# Side-chain swaps in an antibody Fv against Brugia malayi TCTP

The target is the translationally-controlled tumor protein (TCTP) homolog from Brugia malayi.

Target sequence: MLIFKDAFTDDELASDSFPMKLVDGLIWEFKGRQVVRREGEIQLAGANPSAEGEDGDEGSEECVERGIDFVLNHRLQEMNCYEDLVTFKSYCKSFMKKVVELMQKNGKSEAEISEFKRKIPAWVVSLLSKDRFKQLQFFIGERMAEGQGEGQVAVVEYRDEEDGEVPYLMLVKEALIEEKQ

Starting Fv, with the heavy chain (HC) and light chain (LC) each numbered sequentially: VH: DVQLQESGPSLVKPSQTLSLTCSVTGDLDGRDRFSWIRKFPGNRLEYMGYVNGRKTTVYNPSLKSRISITRDTSKNQYYLDLNSVTTEDTATYYCANPPSDYWGQGTLVTVSA VL: DIVLTQSPATLSVTPGNSVSLSCRASQSIGEFVHWYQQKSHESPRLLIKFGSELLSGIPSRFSGSGSGTDFTLSINSVETEDFGMYFCQQIYSALYTFGGGTKLEIK

The two are predicted to dock like this:
Amino acid sequence: MLIFKDAFTDDELASDSFPMKLVDGLIWEFKGRQVVRREGEIQLAGANPSAEGEDGDEGSEECVERGIDFVLNHRLQEMNCYEDLVTFKSYCKSFMKKVVELMQKNGKSEAEISEFKRKIPAWVVSLLSKDRFKQLQFFIGERMAEGQGEGQVAVVEYRDEEDGEVPYLMLVKEALIEEKQ
Amino acid sequence: DVQLQESGPSLVKPSQTLSLTCSVTGDLDGRDRFSWIRKFPGNRLEYMGYVNGRKTTVYNPSLKSRISITRDTSKNQYYLDLNSVTTEDTATYYCANPPSDYWGQGTLVTVSA
Amino acid sequence: DIVLTQSPATLSVTPGNSVSLSCRASQSIGEFVHWYQQKSHESPRLLIKFGSELLSGIPSRFSGSGSGTDFTLSINSVETEDFGMYFCQQIYSALYTFGGGTKLEIK
């Protein structure tokens, strides 16, 4: 199993146990789904397909965790502060600098670094469109959430697919370390 | 304009489940955090947790074995269930939707034999 | 968990004087602090976002400063309507937490 760790905080952020693809050589995308978890067991939210995302009276249900499978599995922490556009832009600026410095430290070629510098601002700008940005969710690793360094902010976007809305986790590849386990 | 209003019992016996409803008037987007916050008699605030528009939940670790926050979009309501209450759960309970500055009026719940 | 420690617990002031309220975080949280005012029999009211951003409609005598672990809410020339409870809240982690509060009361 391949684990994707935050290069700055060493947090486990994702794994290849989720369907994944590399977009533009830049962004790893991981496909998730909404689940209900009880005491270390994960079940699909709305195990009846017609009930996924359904409205109902759930006020008497047991104490269970509800969320996205990759968020629960990797203990990702939602960060509401990045929903503020100014805050997110400031983060992106600092983060891009850190990633370039990391690529230099790791001996990446000038061509690789130049390609990253060209592509990453365009991807960030694509997230900032009014309608898209409003729908994004932001997560960080558990060590980062506990103040043990500053790493990347994982971006989650729901996309419409044949069987409903599907959450996707987006991580910048150059800020990840792949670890075989 | 968004308004939030708590409803439910004002008195609950120890070991029972405290169940509250927040009724929402107005339109909240899917980014909102349908939250419960409580104020103890000593004026200390505690953020209990939220459910978001995608039914993802986040709970205060001190409550995670006892708390459930759910919503019914069709009724424009969301709910708090707090199991196995004790007298230390006596507080004023607020529904709120941070980072928006929308708060209910609060409802005092007393846990007493 | 991020713990916010507010001091003092109670602050007595004569109207017209200035005060500073302290909030200290158990870890660095950047500028991710909100400040609330709560008067008797009212719900909390947001005053300051992100450590220093004053909300529209809030009097300019309120200001916020600090970053990292130490945050300050300042009230220049306290007025009689300013008495009540003040809370800091961290918004850095997924679960928001509140400080213990500072009661601002008339001397």

All structures and binding changes here were predicted by computation, and none was checked by measurement.

## 1. HC N52Y and LC F32Y

Here's the takeaway for HC N52Y with LC F32Y: predicted binding deteriorated sharply. HC N52 in CDR-H2 had only grazed target Q137, while LC F32 in CDR-L1 had rested against target C81 and T87. The variant could not be placed reliably on the target, so there were no new contacts to inspect. Both swaps added bulk, but the loss could not be pinned on either.

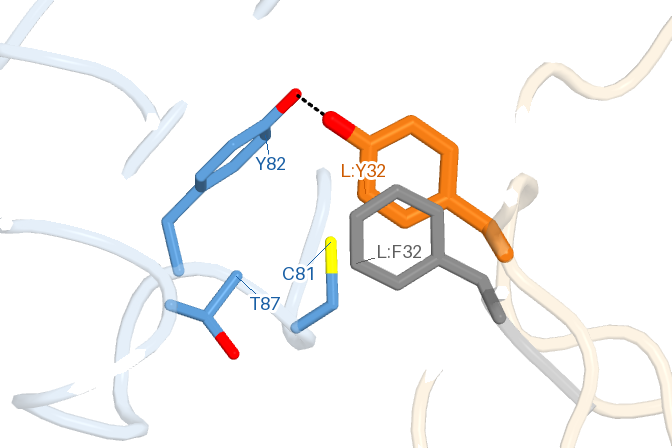
LC F32Y near target C81, Y82 and T87, with the old side chain gray, the new one orange and target residues blue. Throughout, dashed lines are the polar contacts of just the one model drawn; the text counts only contacts that most of the models share.

## 2. HC K55R

As a result of HC K55R, predicted affinity held. The CDR-H2 lysine had hydrogen-bonded to the backbone of target E54. Arginine kept that bond and also leaned on target D55. One long, positive side chain apparently served as well as the other, and the starting design remained the running best.

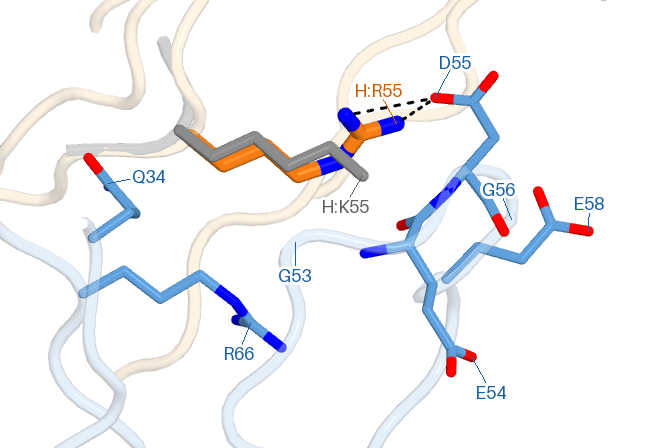
HC K55R with target residues including E54, D55 and E58.

## 3. LC Y92D

The model suggested that LC Y92D left affinity far lower than before. This CDR-L3 tyrosine had packed against target M79 and A145 and hydrogen-bonded to the backbone of target M144. With aspartate, no trustworthy complex emerged. A short, charged side chain probably could not replace an aromatic ring against those nonpolar neighbors.

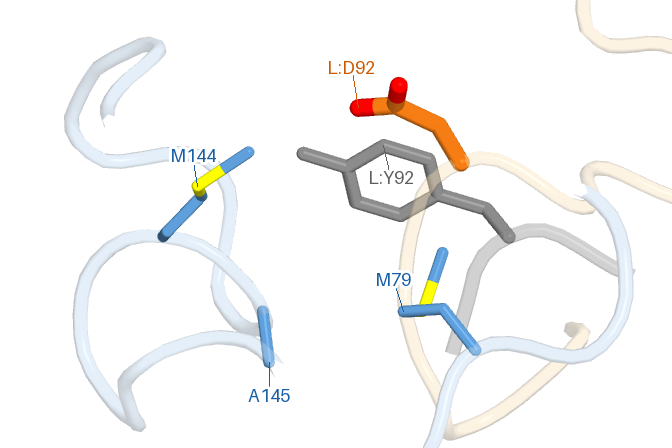
LC Y92D beside target M79, M144 and A145.

## 4. HC R33Q and HC R54F

Taken together, HC R33Q and HC R54F appeared to strongly disfavor binding in the prediction. HC R33 in CDR-H1 had formed salt bridges with target E78 and E83 and hydrogen-bonded to N80. HC R54 in CDR-H2 had paired with target E165, packed against Y158 and made a backbone hydrogen bond to Q34.

The variant's binding mode was unresolved. Removing positive charge opposite acidic residues was a plausible cause, though neither swap was tested alone.

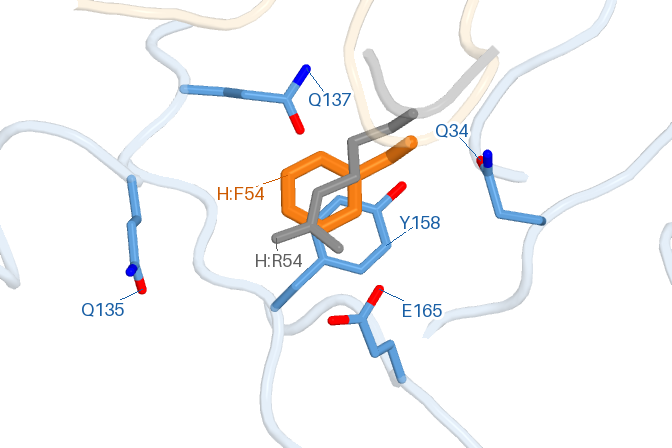
HC R54F among target Q34, Q135, Q137, Y158 and E165.

## 5. HC T56N

Introducing HC T56N gave an improvement in predicted binding. Threonine at this CDR-H2 position had simply packed against target G67. Asparagine retained that contact, added packing with target R66 and hydrogen-bonded to target Q34 and Y158. Its amide reaches farther than threonine's hydroxyl and can both donate and accept hydrogen bonds, which likely suited these polar partners.

Elsewhere, HC R31 and LC Y92 lost their bonds to the backbones of target E83 and M144, respectively, and HC R33 stopped packing against target N80. The variant still became the running best.

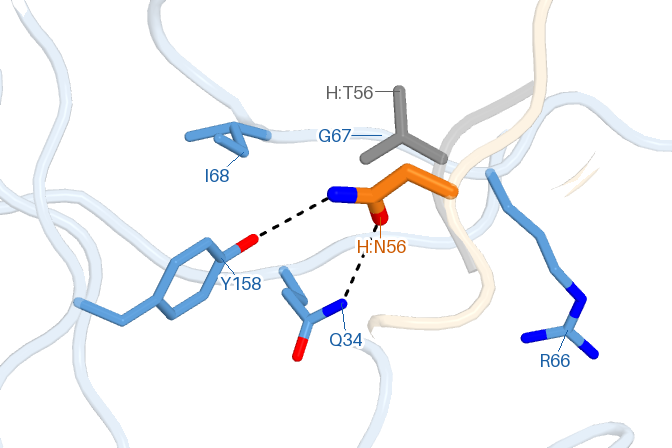
HC T56N with target Q34, R66, G67, I68 and Y158.

## 6. LC F32I

After LC F32I, the modelled binder held the target more loosely than the running best did. Phenylalanine had covered target C81 and T87, whereas isoleucine reached only C81. New contacts elsewhere, including a salt bridge from HC K55 to target E58, did not compensate. Isoleucine branches close to the backbone and may have fitted this spot awkwardly.

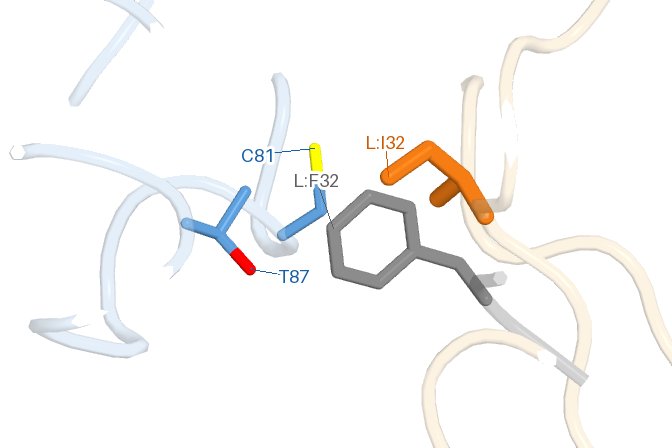
LC F32I next to target C81 and T87.

## 7. HC Y59R

The takeaway for HC Y59R was that predicted binding held steady. The CDR-H2 tyrosine had just brushed target V64, and arginine lay against target E65 instead. Despite the opposite charges, no salt bridge appeared, and the swap was not kept.

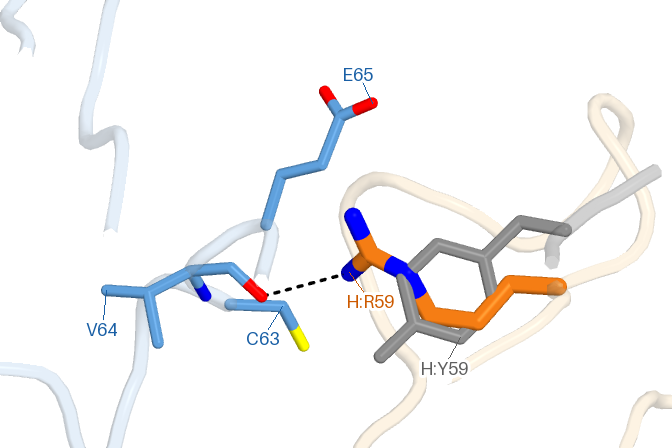
HC Y59R alongside target C63, V64 and E65.

## 8. LC F32Y

As a result of LC F32Y, this time alone, computed affinity decreased. Tyrosine packed against target C81 and T87 just as phenylalanine had, so the contacts did not explain the drop. The added hydroxyl may have been costly to accommodate without a hydrogen-bond partner on the target.

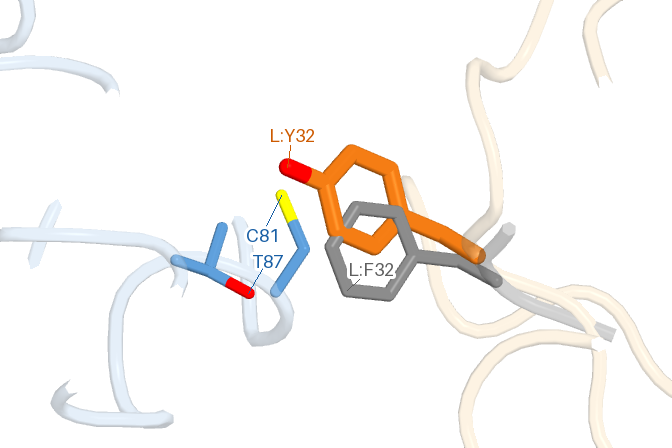
LC F32Y facing target C81 and T87.

## 9. LC F32L

The model suggested that LC F32L left affinity about where it was. Leucine kept the contact with target C81 and gave up T87. Meanwhile, HC R33 packed against target N80 again, and LC Y92 regained its contacts with target M144 and A145.

Isoleucine had also lost T87 but fared worse, so that contact alone could not explain the outcomes. Side-chain shape or adjustments elsewhere may have mattered more. Phenylalanine stayed.

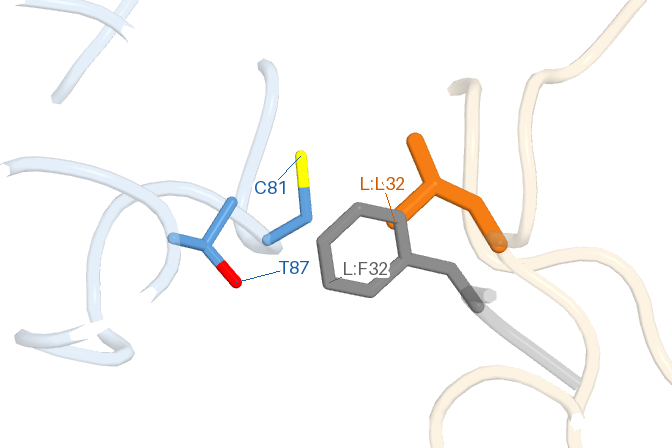
LC F32L beside target C81 and T87.

## 10. HC R54H

Taken on its own, HC R54H appeared to favor binding in the model. Histidine preserved arginine's backbone hydrogen bond to target Q34 and its packing against Y158. The salt bridge with target E165 gave way to a hydrogen bond and packing with the same residue, and HC Y59 settled against target E65.

A full positive charge therefore seemed unnecessary here, perhaps because a compact polar ring could both pack and bond. HC R54H joined HC T56N in the running best.

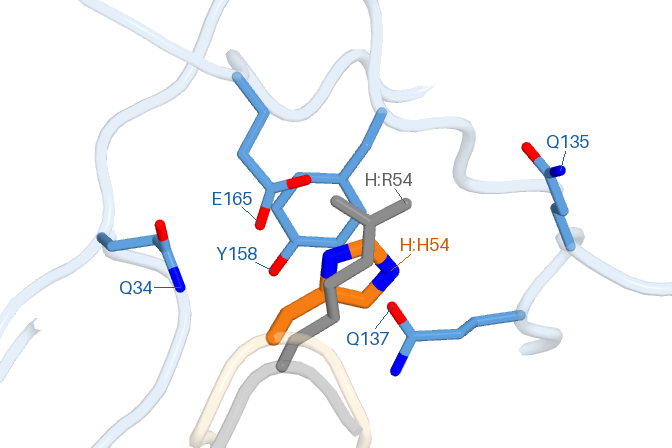
HC R54H surrounded by target Q34, Q135, Q137, Y158 and E165.

## 11. HC R33K and LC S93M

Introducing HC R33K with LC S93M brought an improvement in predicted binding. In the running best, HC R33 had been salt-bridged only to target E83, while lysine engaged both E78 and E83. LC S93 in CDR-L3 had skimmed target E78, M79 and N80, while methionine packed against M79, a natural nonpolar pairing.

HC R31 also regained its bond to the target E83 backbone. LC I91 gained a backbone hydrogen bond to target N80, although HC Y50 lost a bond to that residue. Either swap could have driven the gain, and both were carried forward.

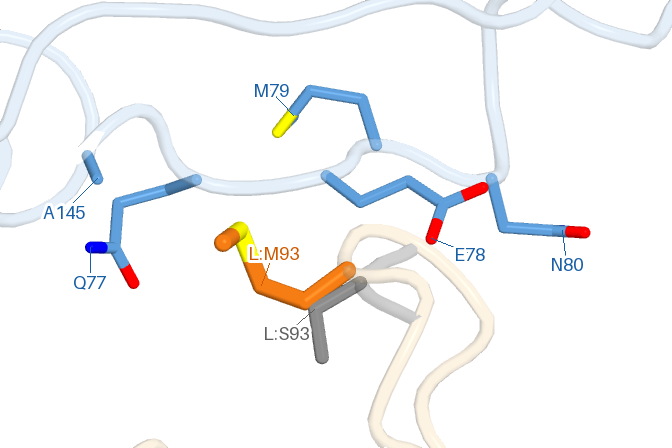
LC S93M with target Q77, E78, M79, N80 and A145.

## 12. HC P99K and LC I91V

After HC P99K and LC I91V, the binder was predicted to hold on about as tightly as the running best. HC P99 in CDR-H3 had scarcely touched target N80, and lysine found no lasting partner. LC V91 in CDR-L3 kept isoleucine's hydrogen bond to target N80, understandably, since the bond came from the binder's backbone. Neither swap was retained.

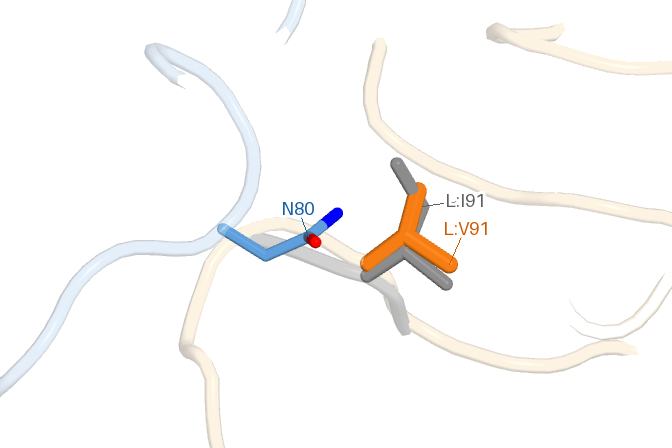
LC I91V near target N80.

## 13. HC G30I

For HC G30I, the takeaway was little change in predicted binding. The CDR-H1 glycine had grazed target K134, and the much larger isoleucine only grazed K134 and Q135. HC N83 gained a bond to the target E61 backbone, while HC R31 lost its bond to the target E83 backbone and LC F50 came off target D84. The extra bulk apparently found nothing to fill, and glycine stayed.

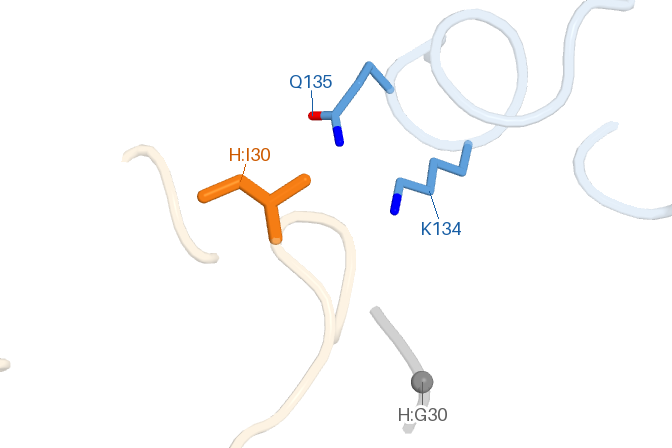
HC G30I near target K134 and Q135, with the old binder overlaid on the new pose.

## 14. HC S100G

As a result of HC S100G, expected affinity held. Neither serine nor glycine made a persistent target contact from this CDR-H3 position, so removing the side chain probably mattered little to the interface. The running best was unchanged.

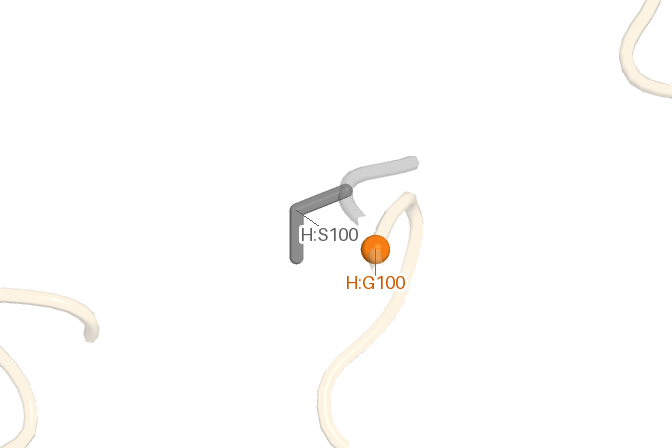
HC S100G, with no target residue close enough to draw.

## 15. HC G53R and HC K55G

The model suggested that HC G53R with HC K55G, both in CDR-H2, left affinity roughly where it was. HC G53 had lacked a stable contact, and arginine reached out to hydrogen-bond with target Q135. HC K55 by then only brushed target R66, as did the glycine replacing it.

However, HC R31 lost its bonds to the backbones of target F133 and L136, and HC K64 stopped packing against target E65. Gains and losses may have cancelled, and the pair was not kept.

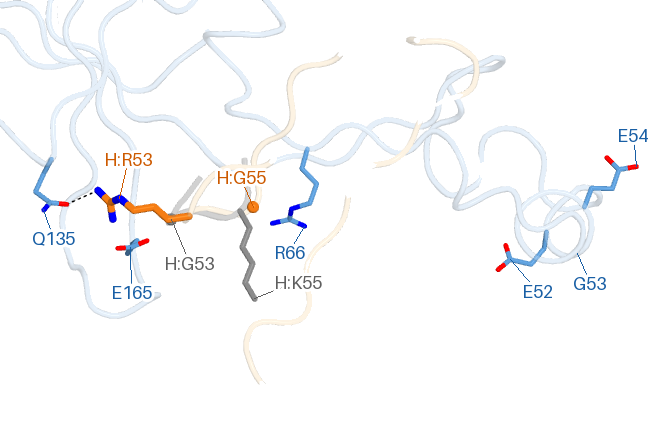
HC G53R and HC K55G with target residues including E54, R66, Q135 and E165.

## What this target wants from a binder

The overall best was variant 11, carrying HC R33K, HC R54H, HC T56N and LC S93M. It was predicted to bind far better than the start, with a confidently modelled interface.

Final sequence: VH: DVQLQESGPSLVKPSQTLSLTCSVTGDLDGRDKFSWIRKFPGNRLEYMGYVNGHKNTVYNPSLKSRISITRDTSKNQYYLDLNSVTTEDTATYYCANPPSDYWGQGTLVTVSA VL: DIVLTQSPATLSVTPGNSVSLSCRASQSIGEFVHWYQQKSHESPRLLIKFGSELLSGIPSRFSGSGSGTDFTLSINSVETEDFGMYFCQQIYMALYTFGGGTKLEIK

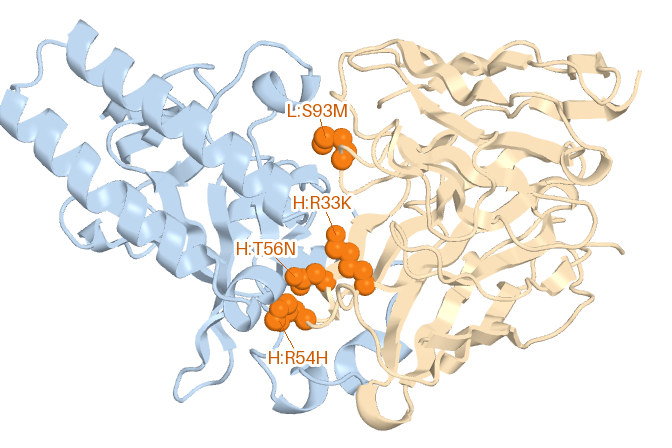
The whole final complex, with the target pale blue, the binder pale orange and side chains that differ from the start as orange spheres.

The predictions favored positive side chains opposite target E78 and E83. HC K33 bridged both, while HC R31 paired with E83 and bonded to the target backbone at E83, F133, K134 and L136. HC Y50 added a hydrogen bond to target E78.

Around target Q34, Y158 and E165, they favored moderately sized polar side chains, namely HC H54 and N56. Nearby, HC T57 bonded to the target R66 backbone, and framework HC K64 paired with target E65.

Around target M79, C81 and T87, they favored aromatic or nonpolar packing from LC Y92, LC M93 and LC F32, with leucine tolerated at LC 32. LC I91, Y92 and A94 made backbone hydrogen bonds along target E78 to C81, and LC Y96 bonded to N80.

The predictions argued against aspartate at LC 92, isoleucine or tyrosine at LC 32, and the combinations HC R33Q with HC R54F and HC N52Y with LC F32Y. The swaps tried at HC 30, 53, 55, 59, 99 and 100 and at LC 91 offered no clear predicted benefit, even when they added a contact.